Biochemist: The target is the Thoeris protein ThsB TIR-like domain-containing protein from Methanobacteriaceae.

Target sequence: MLDLFPEENKTWKLFVSYPVDSQDYNTFMERLSTATEAFKWVDITDTGDNFSEKIADCDALIVLSGLWDSNKDKISEHINYAQTFDKAIIIIRPYGAEEIPLDLQEVATKVVGWNTACIVDAILIAINGEDYEFLM

Starting nanobody, numbered sequentially along the chain: QVQLQESGGGLVQAGGSLRLSCVASGRISSSSAMVWFRQAPGKERKFVAAIRGGLIAYAESVKGRFTISRDNAKNTVHLQMNSLKPEDTAVYYCHSTHRLGNEKYWGKGTQVTVSS

This is the structural model for those sequences.
Amino acid sequence: MLDLFPEENKTWKLFVSYPVDSQDYNTFMERLSTATEAFKWVDITDTGDNFSEKIADCDALIVLSGLWDSNKDKISEHINYAQTFDKAIIIIRPYGAEEIPLDLQEVATKVVGWNTACIVDAILIAINGEDYEFLM
Amino acid sequence: QVQLQESGGGLVQAGGSLRLSCVASGRISSSSAMVWFRQAPGKERKFVAAIRGGLIAYAESVKGRFTISRDNAKNTVHLQMNSLKPEDTAVYYCHSTHRLGNEKYWGKGTQVTVSS
């Protein structure tokens, strides 16, 4: 008999703002790859001219705030699209830092440090709302 | 429930102009994103233009030619399309979304055909 109970886990589409060849991008991806099997995700980041289509399609925009000082124009452009589409915006603090630039604080849905479980929680809460945090 | 109704499509020669309208029947959050998408025959649906509050975004292929605007008093969003090209031929859909309100509405679409 055919098994009729398919997997129902959602795969979340993540767009990482301006992931130039950087230590922060590689660290972020490594951290997510060690997350629980209950968190499924796909990186839909596009560094070309098609980025607006990908941001329109994403569930969340990830901003690595350590990249901000050298990439403000491009990261701001991605943030503007995410805000216009009403996307969740998760800001990752620089490693070891307690604060992020004020410009990023003003646009953040959630701000989080480099702890993998906290990153996953911040992404899910930012996408699904504060009621999801209560269920965690 | 909210219904979205597009209008203003039609046949136009290349270089011409059209103005699309999308009217919402019912309550839509003032912080919602209002988005135009288009779908050509046999192709994927693609983003065209979005407006949310004072924020506006355009697909690269329409920048400088298309203008999105929103009239909250009339519960309407417009897409002014100038310098039309045959590749703009598609069904144009109006879409409304509000993430935290869990609102997502689609219109039925309006055909735009640009002849060379």

Structural biologist: All the structures and binding effects here come from computation, not measurement.

Biochemist: In the first trial, is predicted binding gained or reduced with Ala59Val in the binder?

Structural biologist: Reduced. Ala59, in CDR2, only grazes the target's Glu53. Valine reaches Ser52 as well, but just as lightly, while the binder's Lys46 settles against Glu53. These contacts don't explain the loss. The starting design remains the incumbent.

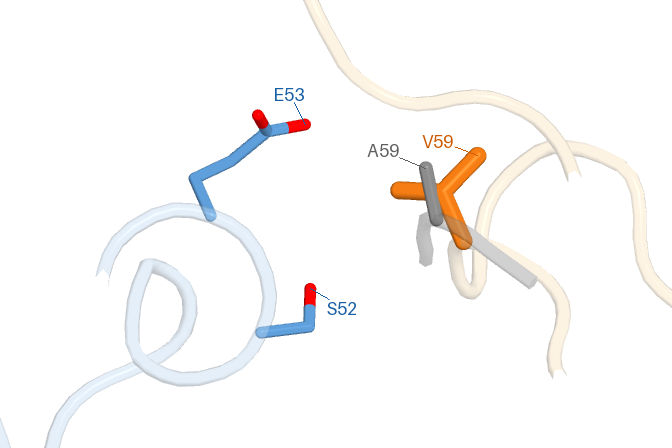
Ala59Val beside target Ser52 and Glu53, with the old side chain in gray, the new one in orange and target residues in blue. Dashes in these pictures mark polar contacts in a single prediction; the text counts only contacts that most of the models share.

Biochemist: Will Arg99Tyr with Leu100Gly let the binder engage the target more strongly in the model?

Structural biologist: No, far less strongly, and no reliable pose emerges. In the incumbent's CDR3, Arg99 hydrogen-bonds to the backbone of target Asp86 and Ala126 and lies against Lys87 and Ala88, while Leu100 brushes Gly129. Tyrosine cannot reproduce arginine's spread of hydrogen-bond donors, and glycine may loosen the loop. This trial cannot separate those effects, and neither replacement is kept.

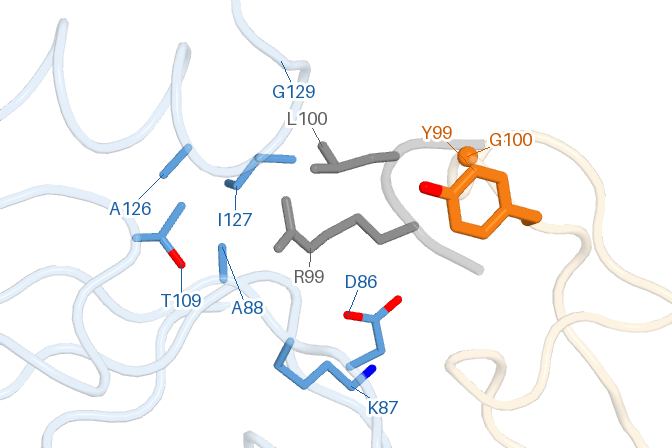
Arg99Tyr and Leu100Gly laid onto the incumbent's pose, near target Asp86, Lys87, Ala88, Ala126 and Gly129.

Biochemist: Tell me whether the Arg99Ile variant gains or loses predicted affinity.

Structural biologist: It loses a great deal, and its placement becomes uncertain. Isoleucine offers hydrocarbon for packing, but its side chain cannot donate hydrogen bonds. I infer that nonpolar contact cannot replace arginine's links to the target backbone at Asp86 and Ala126. Arg99 stays.

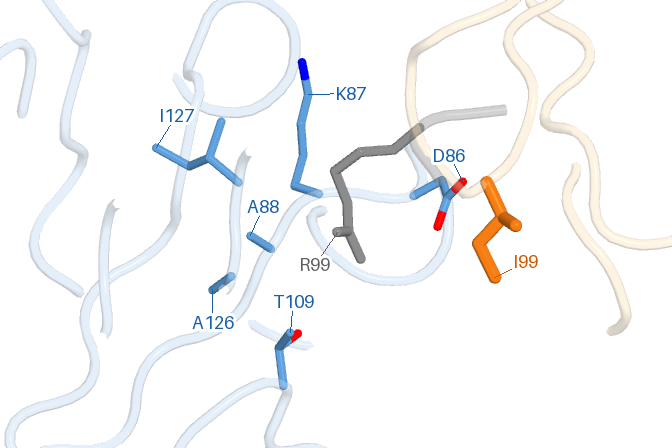
Arg99Ile superimposed on the incumbent's pose, with target Asp86, Lys87, Ala88 and Ala126.

Biochemist: Is modelled binding gained or reduced with Ser31Asp and Ile51Asn together?

Structural biologist: Neither; it's about the same. Position 31 in CDR1 skims target Asp86 before and after, and position 51 in CDR2 does likewise with Thr84. Such marginal contacts may be why the pair matters little. The incumbent stands.

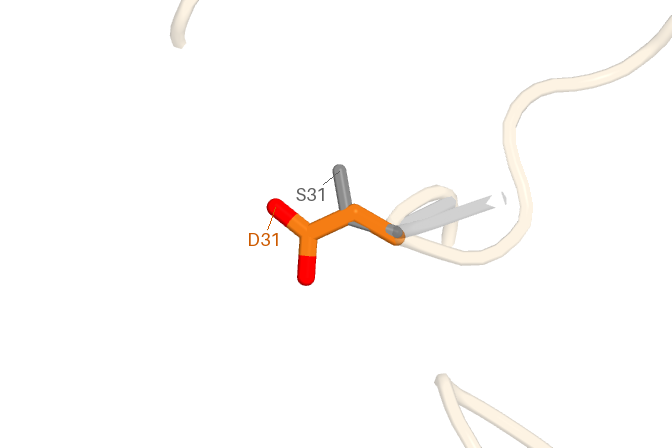
The Ser31Asp replacement, with no target residue close enough to be drawn.

Biochemist: Is Leu55Tyr expected to make the binder engage more strongly?

Structural biologist: No, much less strongly. Leu55 in CDR2 rests against Gln83 and Thr84 on a target helix, whereas the tyrosine variant has no dependable pose. A long, rigid ring with a hydroxyl may fit poorly where leucine's compact nonpolar branch sits. Leucine is retained.

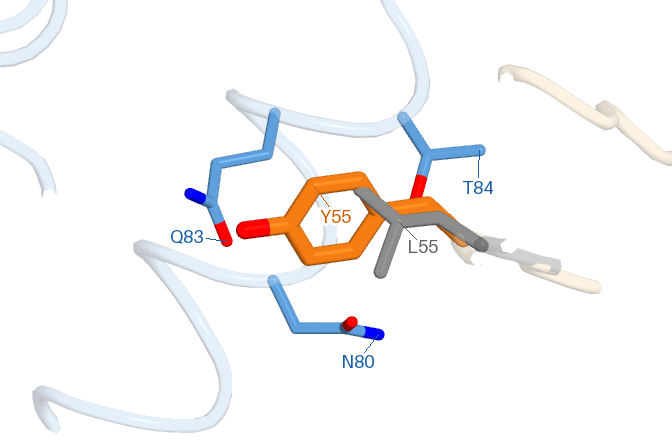
Leu55Tyr laid onto the incumbent's pose, beside target Asn80, Gln83 and Thr84.

Biochemist: Tell me whether Arg99Val gains or loses computed affinity.

Structural biologist: It loses heavily, with no convincing arrangement of the complex. Valine is even shorter than isoleucine and also nonpolar. It presumably can neither bridge target Asp86 and Ala126 nor match arginine's packing along Lys87 and Ala88, so it is dropped.

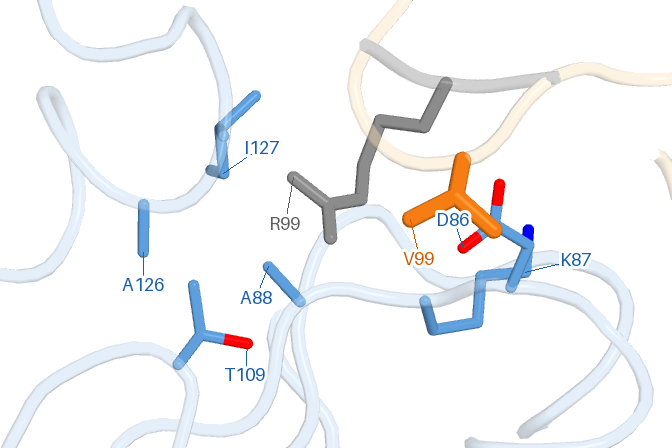
Arg99Val overlaid on the incumbent's pose, near target Asp86, Lys87, Ala88 and Ala126.

Biochemist: With Arg99Tyr alone, is predicted binding gained or reduced?

Structural biologist: Greatly reduced, again without a trustworthy pose. Leu100 is intact here, so replacing Arg99 is sufficient for the loss. Tyrosine has size and a hydroxyl, but apparently neither substitutes for a flexible chain presenting a charged group to the target's backbone carbonyls. The incumbent is unchanged.

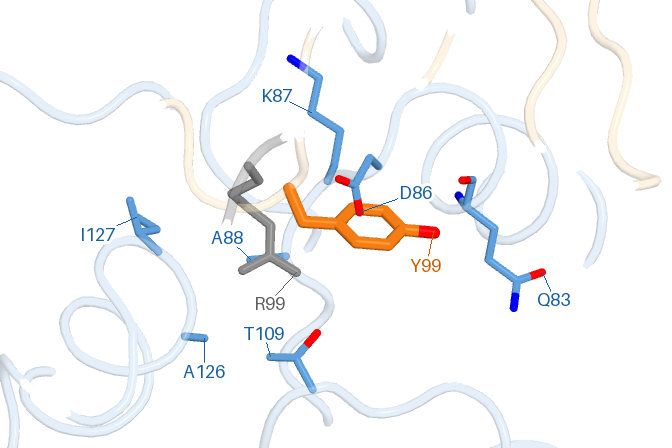
Arg99Tyr placed on the incumbent's pose, among target Gln83, Asp86, Lys87, Ala88 and Ala126.

Biochemist: Will Ala50Leu strengthen engagement in the prediction?

Structural biologist: No, it weakens it sharply, and the binder's position becomes unreliable. Ala50 in CDR2 contacts the target's Phe85, as do the binder's Ala33, Val35 and Phe47. Together they form a hydrophobic cradle for that ring. Leucine probably fills space the ring needs, so alanine stays.

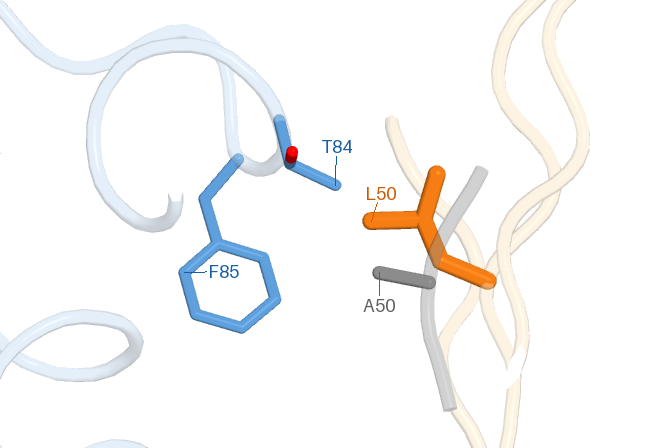
Ala50Leu next to target Thr84 and Phe85.

Biochemist: Tell me whether Arg52Gln with His98Asn gains or loses predicted affinity.

Structural biologist: It loses much of it, and no pose is well supported. Arg52 in CDR2 forms a salt bridge with target Asp86, hydrogen-bonds to the Gln83 backbone and leans on Thr84. His98 in CDR3 only just reaches Asp86. Neutral glutamine cannot keep the salt bridge, which is a plausible cause, but neither replacement is tested alone. Both are discarded.

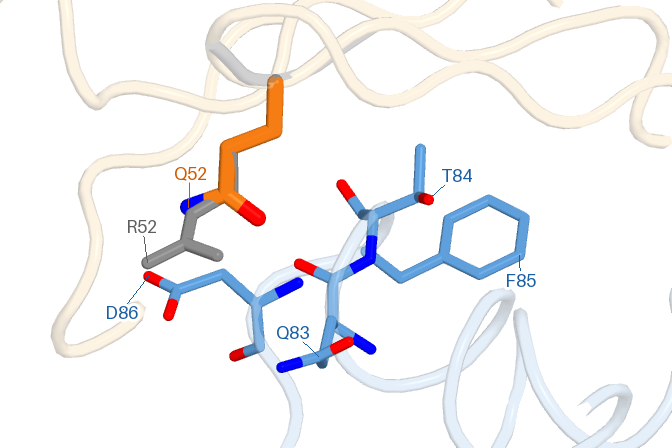
Arg52Gln laid onto the incumbent's pose, with target Gln83, Thr84, Phe85 and Asp86.

Biochemist: Is computed binding gained or reduced with Leu100Trp?

Structural biologist: Strongly reduced, leaving the docking uncertain. Leu100 has only a glancing contact with target Gly129, which doesn't account for so large an effect. The bulky indole might crowd the target or disturb the loop holding Arg99. Leu100 remains.

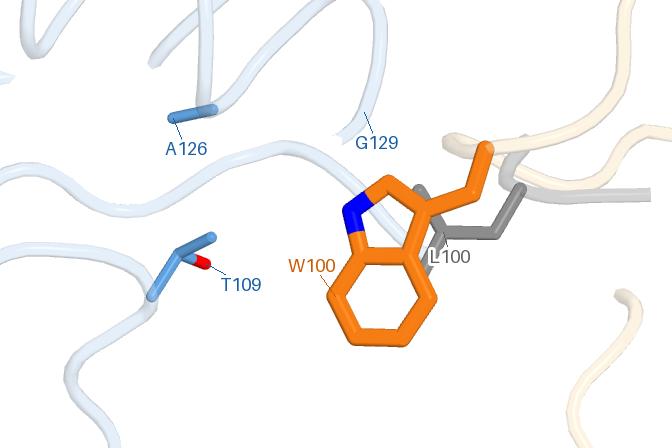
Leu100Trp near target Thr109, Ala126 and Gly129.

Biochemist: Will Arg99Gln let the modelled binder engage more strongly?

Structural biologist: No, far less strongly, with no credible pose. Glutamine can donate hydrogen bonds, but it is shorter and uncharged. Taken with tyrosine, isoleucine and valine, it suggests that the site around target Asp86 and Ala126 needs arginine's combination of reach, charge and donor geometry. The starting design is still the incumbent.

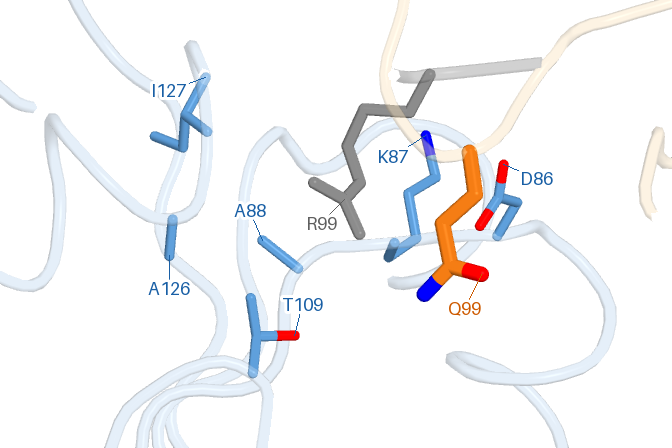
Arg99Gln superimposed on the incumbent's pose, by target Asp86, Lys87, Ala88 and Ala126.

Biochemist: Tell me whether the Asn102Arg variant is predicted to gain or lose affinity.

Structural biologist: It gains affinity. Asn102 in CDR3 has no stable contact with the target, whereas arginine hydrogen-bonds to the backbone of Asn128. The binder's Arg99 also picks up packing against target Ile127. The longer side chain seems to extend the interface while preserving what is already there. This variant becomes the incumbent.

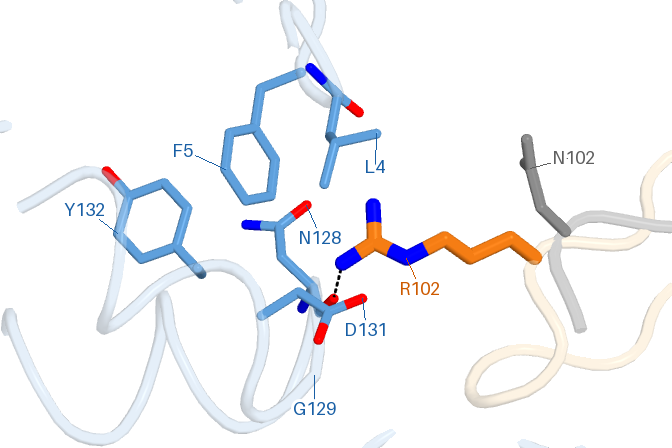
Asn102Arg with target Asn128, Gly129, Asp131 and Tyr132 among the surrounding residues.

Biochemist: On that incumbent, is predicted binding gained or reduced with Thr97Asn?

Structural biologist: Neither; it's essentially unchanged. Thr97 in CDR3 lightly touches target Phe85 and Asp86, and asparagine makes a hydrogen bond to the Phe85 backbone. That bond may only repay the cost of taking the amide out of water. The replacement is not carried forward.

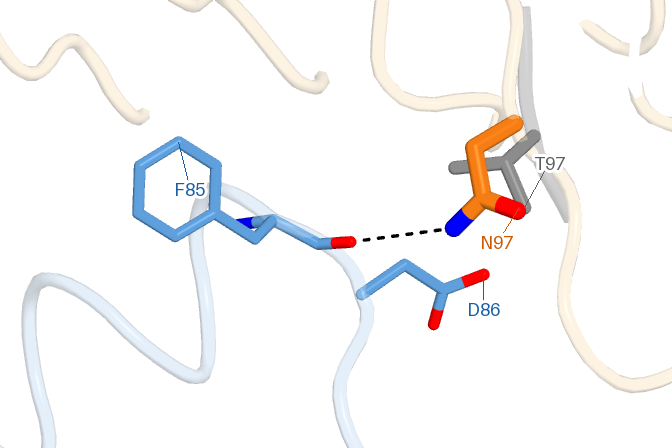
Thr97Asn beside target Phe85 and Asp86.

Biochemist: Will Ser31Asp with Lys104Glu give stronger engagement in the model?

Structural biologist: Yes, stronger. Position 31 loses its faint contact with target Asp86, and position 104 in CDR3 has no lasting contact as either lysine or glutamate, so the contacts don't explain the gain. The binder becomes more negative, which could affect its loops or longer-range electrostatics. Ser31Asp made little difference alongside Ile51Asn, but neither present replacement is isolated. Both join Arg102 in the new incumbent.

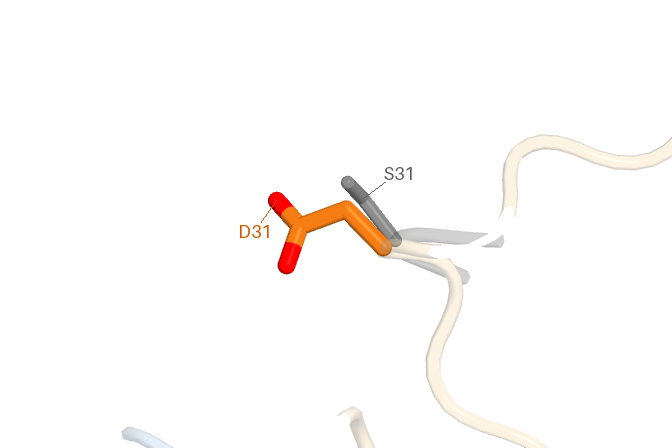
The Ser31Asp replacement, with no target residue near enough to appear.

Biochemist: Tell me whether Leu55Gln gains or loses modelled affinity.

Structural biologist: It loses a lot, and the pose cannot be trusted. Glutamine is close to leucine in size, but puts a polar amide where hydrocarbon meets target Gln83 and Thr84. Since tyrosine also fares badly, I infer that this spot favors a side chain that is both compact and nonpolar. The incumbent keeps Leu55.

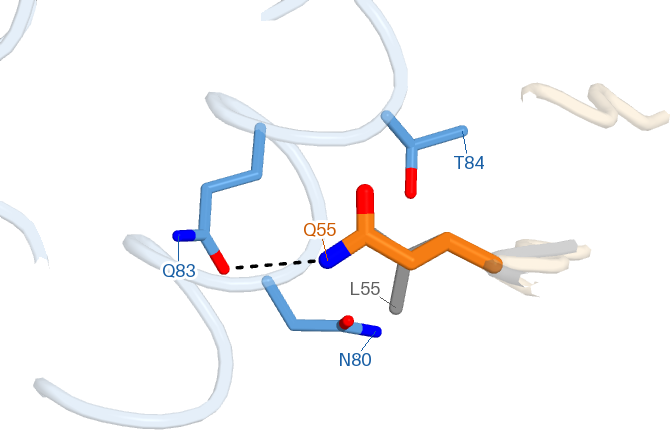
Leu55Gln near target Asn80, Gln83 and Thr84.

Biochemist: Is predicted binding gained or reduced with Thr97Phe?

Structural biologist: Gained. Where threonine just grazes target Phe85 and Asp86, phenylalanine packs against Asp86. The binder's Arg102 also forms a salt bridge with target Asp131. The ring may fill space that threonine and asparagine leave open, and perhaps steadies CDR3. This variant becomes the incumbent.

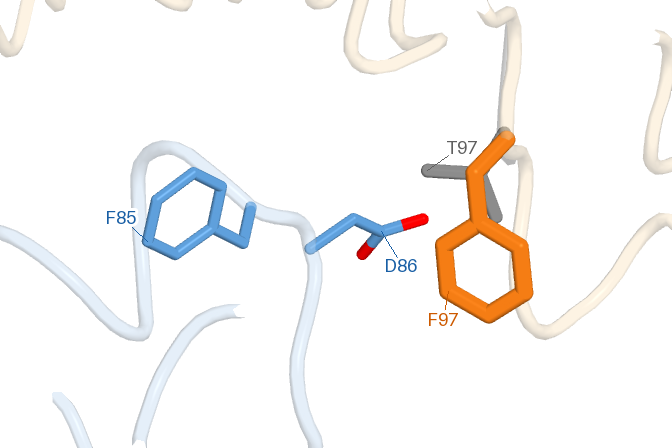
Thr97Phe alongside target Phe85 and Asp86.

Biochemist: Which design is best overall?

Structural biologist: That one, carrying Ser31Asp, Thr97Phe, Asn102Arg and Lys104Glu. It is predicted to bind far better than the start, and its interface is modelled with confidence.

Final sequence: QVQLQESGGGLVQAGGSLRLSCVASGRISSDSAMVWFRQAPGKERKFVAAIRGGLIAYAESVKGRFTISRDNAKNTVHLQMNSLKPEDTAVYYCHSFHRLGREEYWGKGTQVTVSS

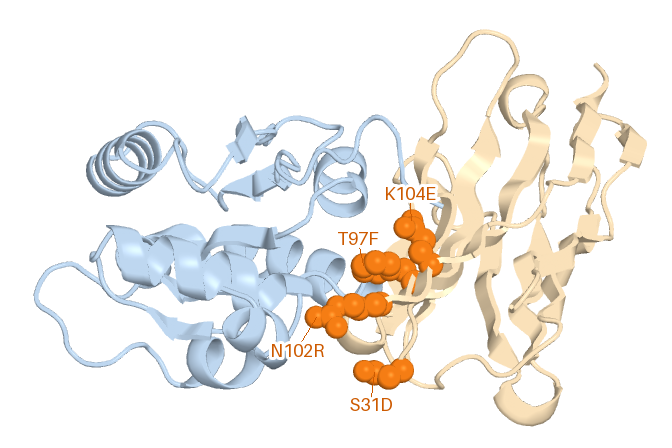
The whole final complex, with the target in pale blue, the binder in pale orange and side chains that differ from the start as orange spheres.

Biochemist: What does this target want from a binder?

Structural biologist: The predictions favor a close hydrophobic fit around target Phe85, supplied by the binder's Ala33, Val35, Phe47 and a small residue at 50. Along the target's neighboring helical surface, they favor compact, nonpolar Leu55 against Gln83 and Thr84. The binder's Ala57 packs on Tyr81 and Thr84, its Lys46 on Glu53, and the backbones of Tyr58 and Phe47 hydrogen-bond to Tyr81 and Glu53, respectively.

Around that core, they favor arginines that reach the target's backbone and acidic side chains. In the final model, Arg52 and Arg99 both form salt bridges with target Asp86, and Arg102 links to Asn128 and Asp131. An aromatic ring at binder position 97 adds packing against Asp86. Asp31 and Glu104 are favored as a pair, for reasons that remain unclear.

The predictions argue against replacing Arg99, adding bulk at binder positions 50, 59 or 100, putting a larger or polar residue at 55, and changing Arg52 and His98 together.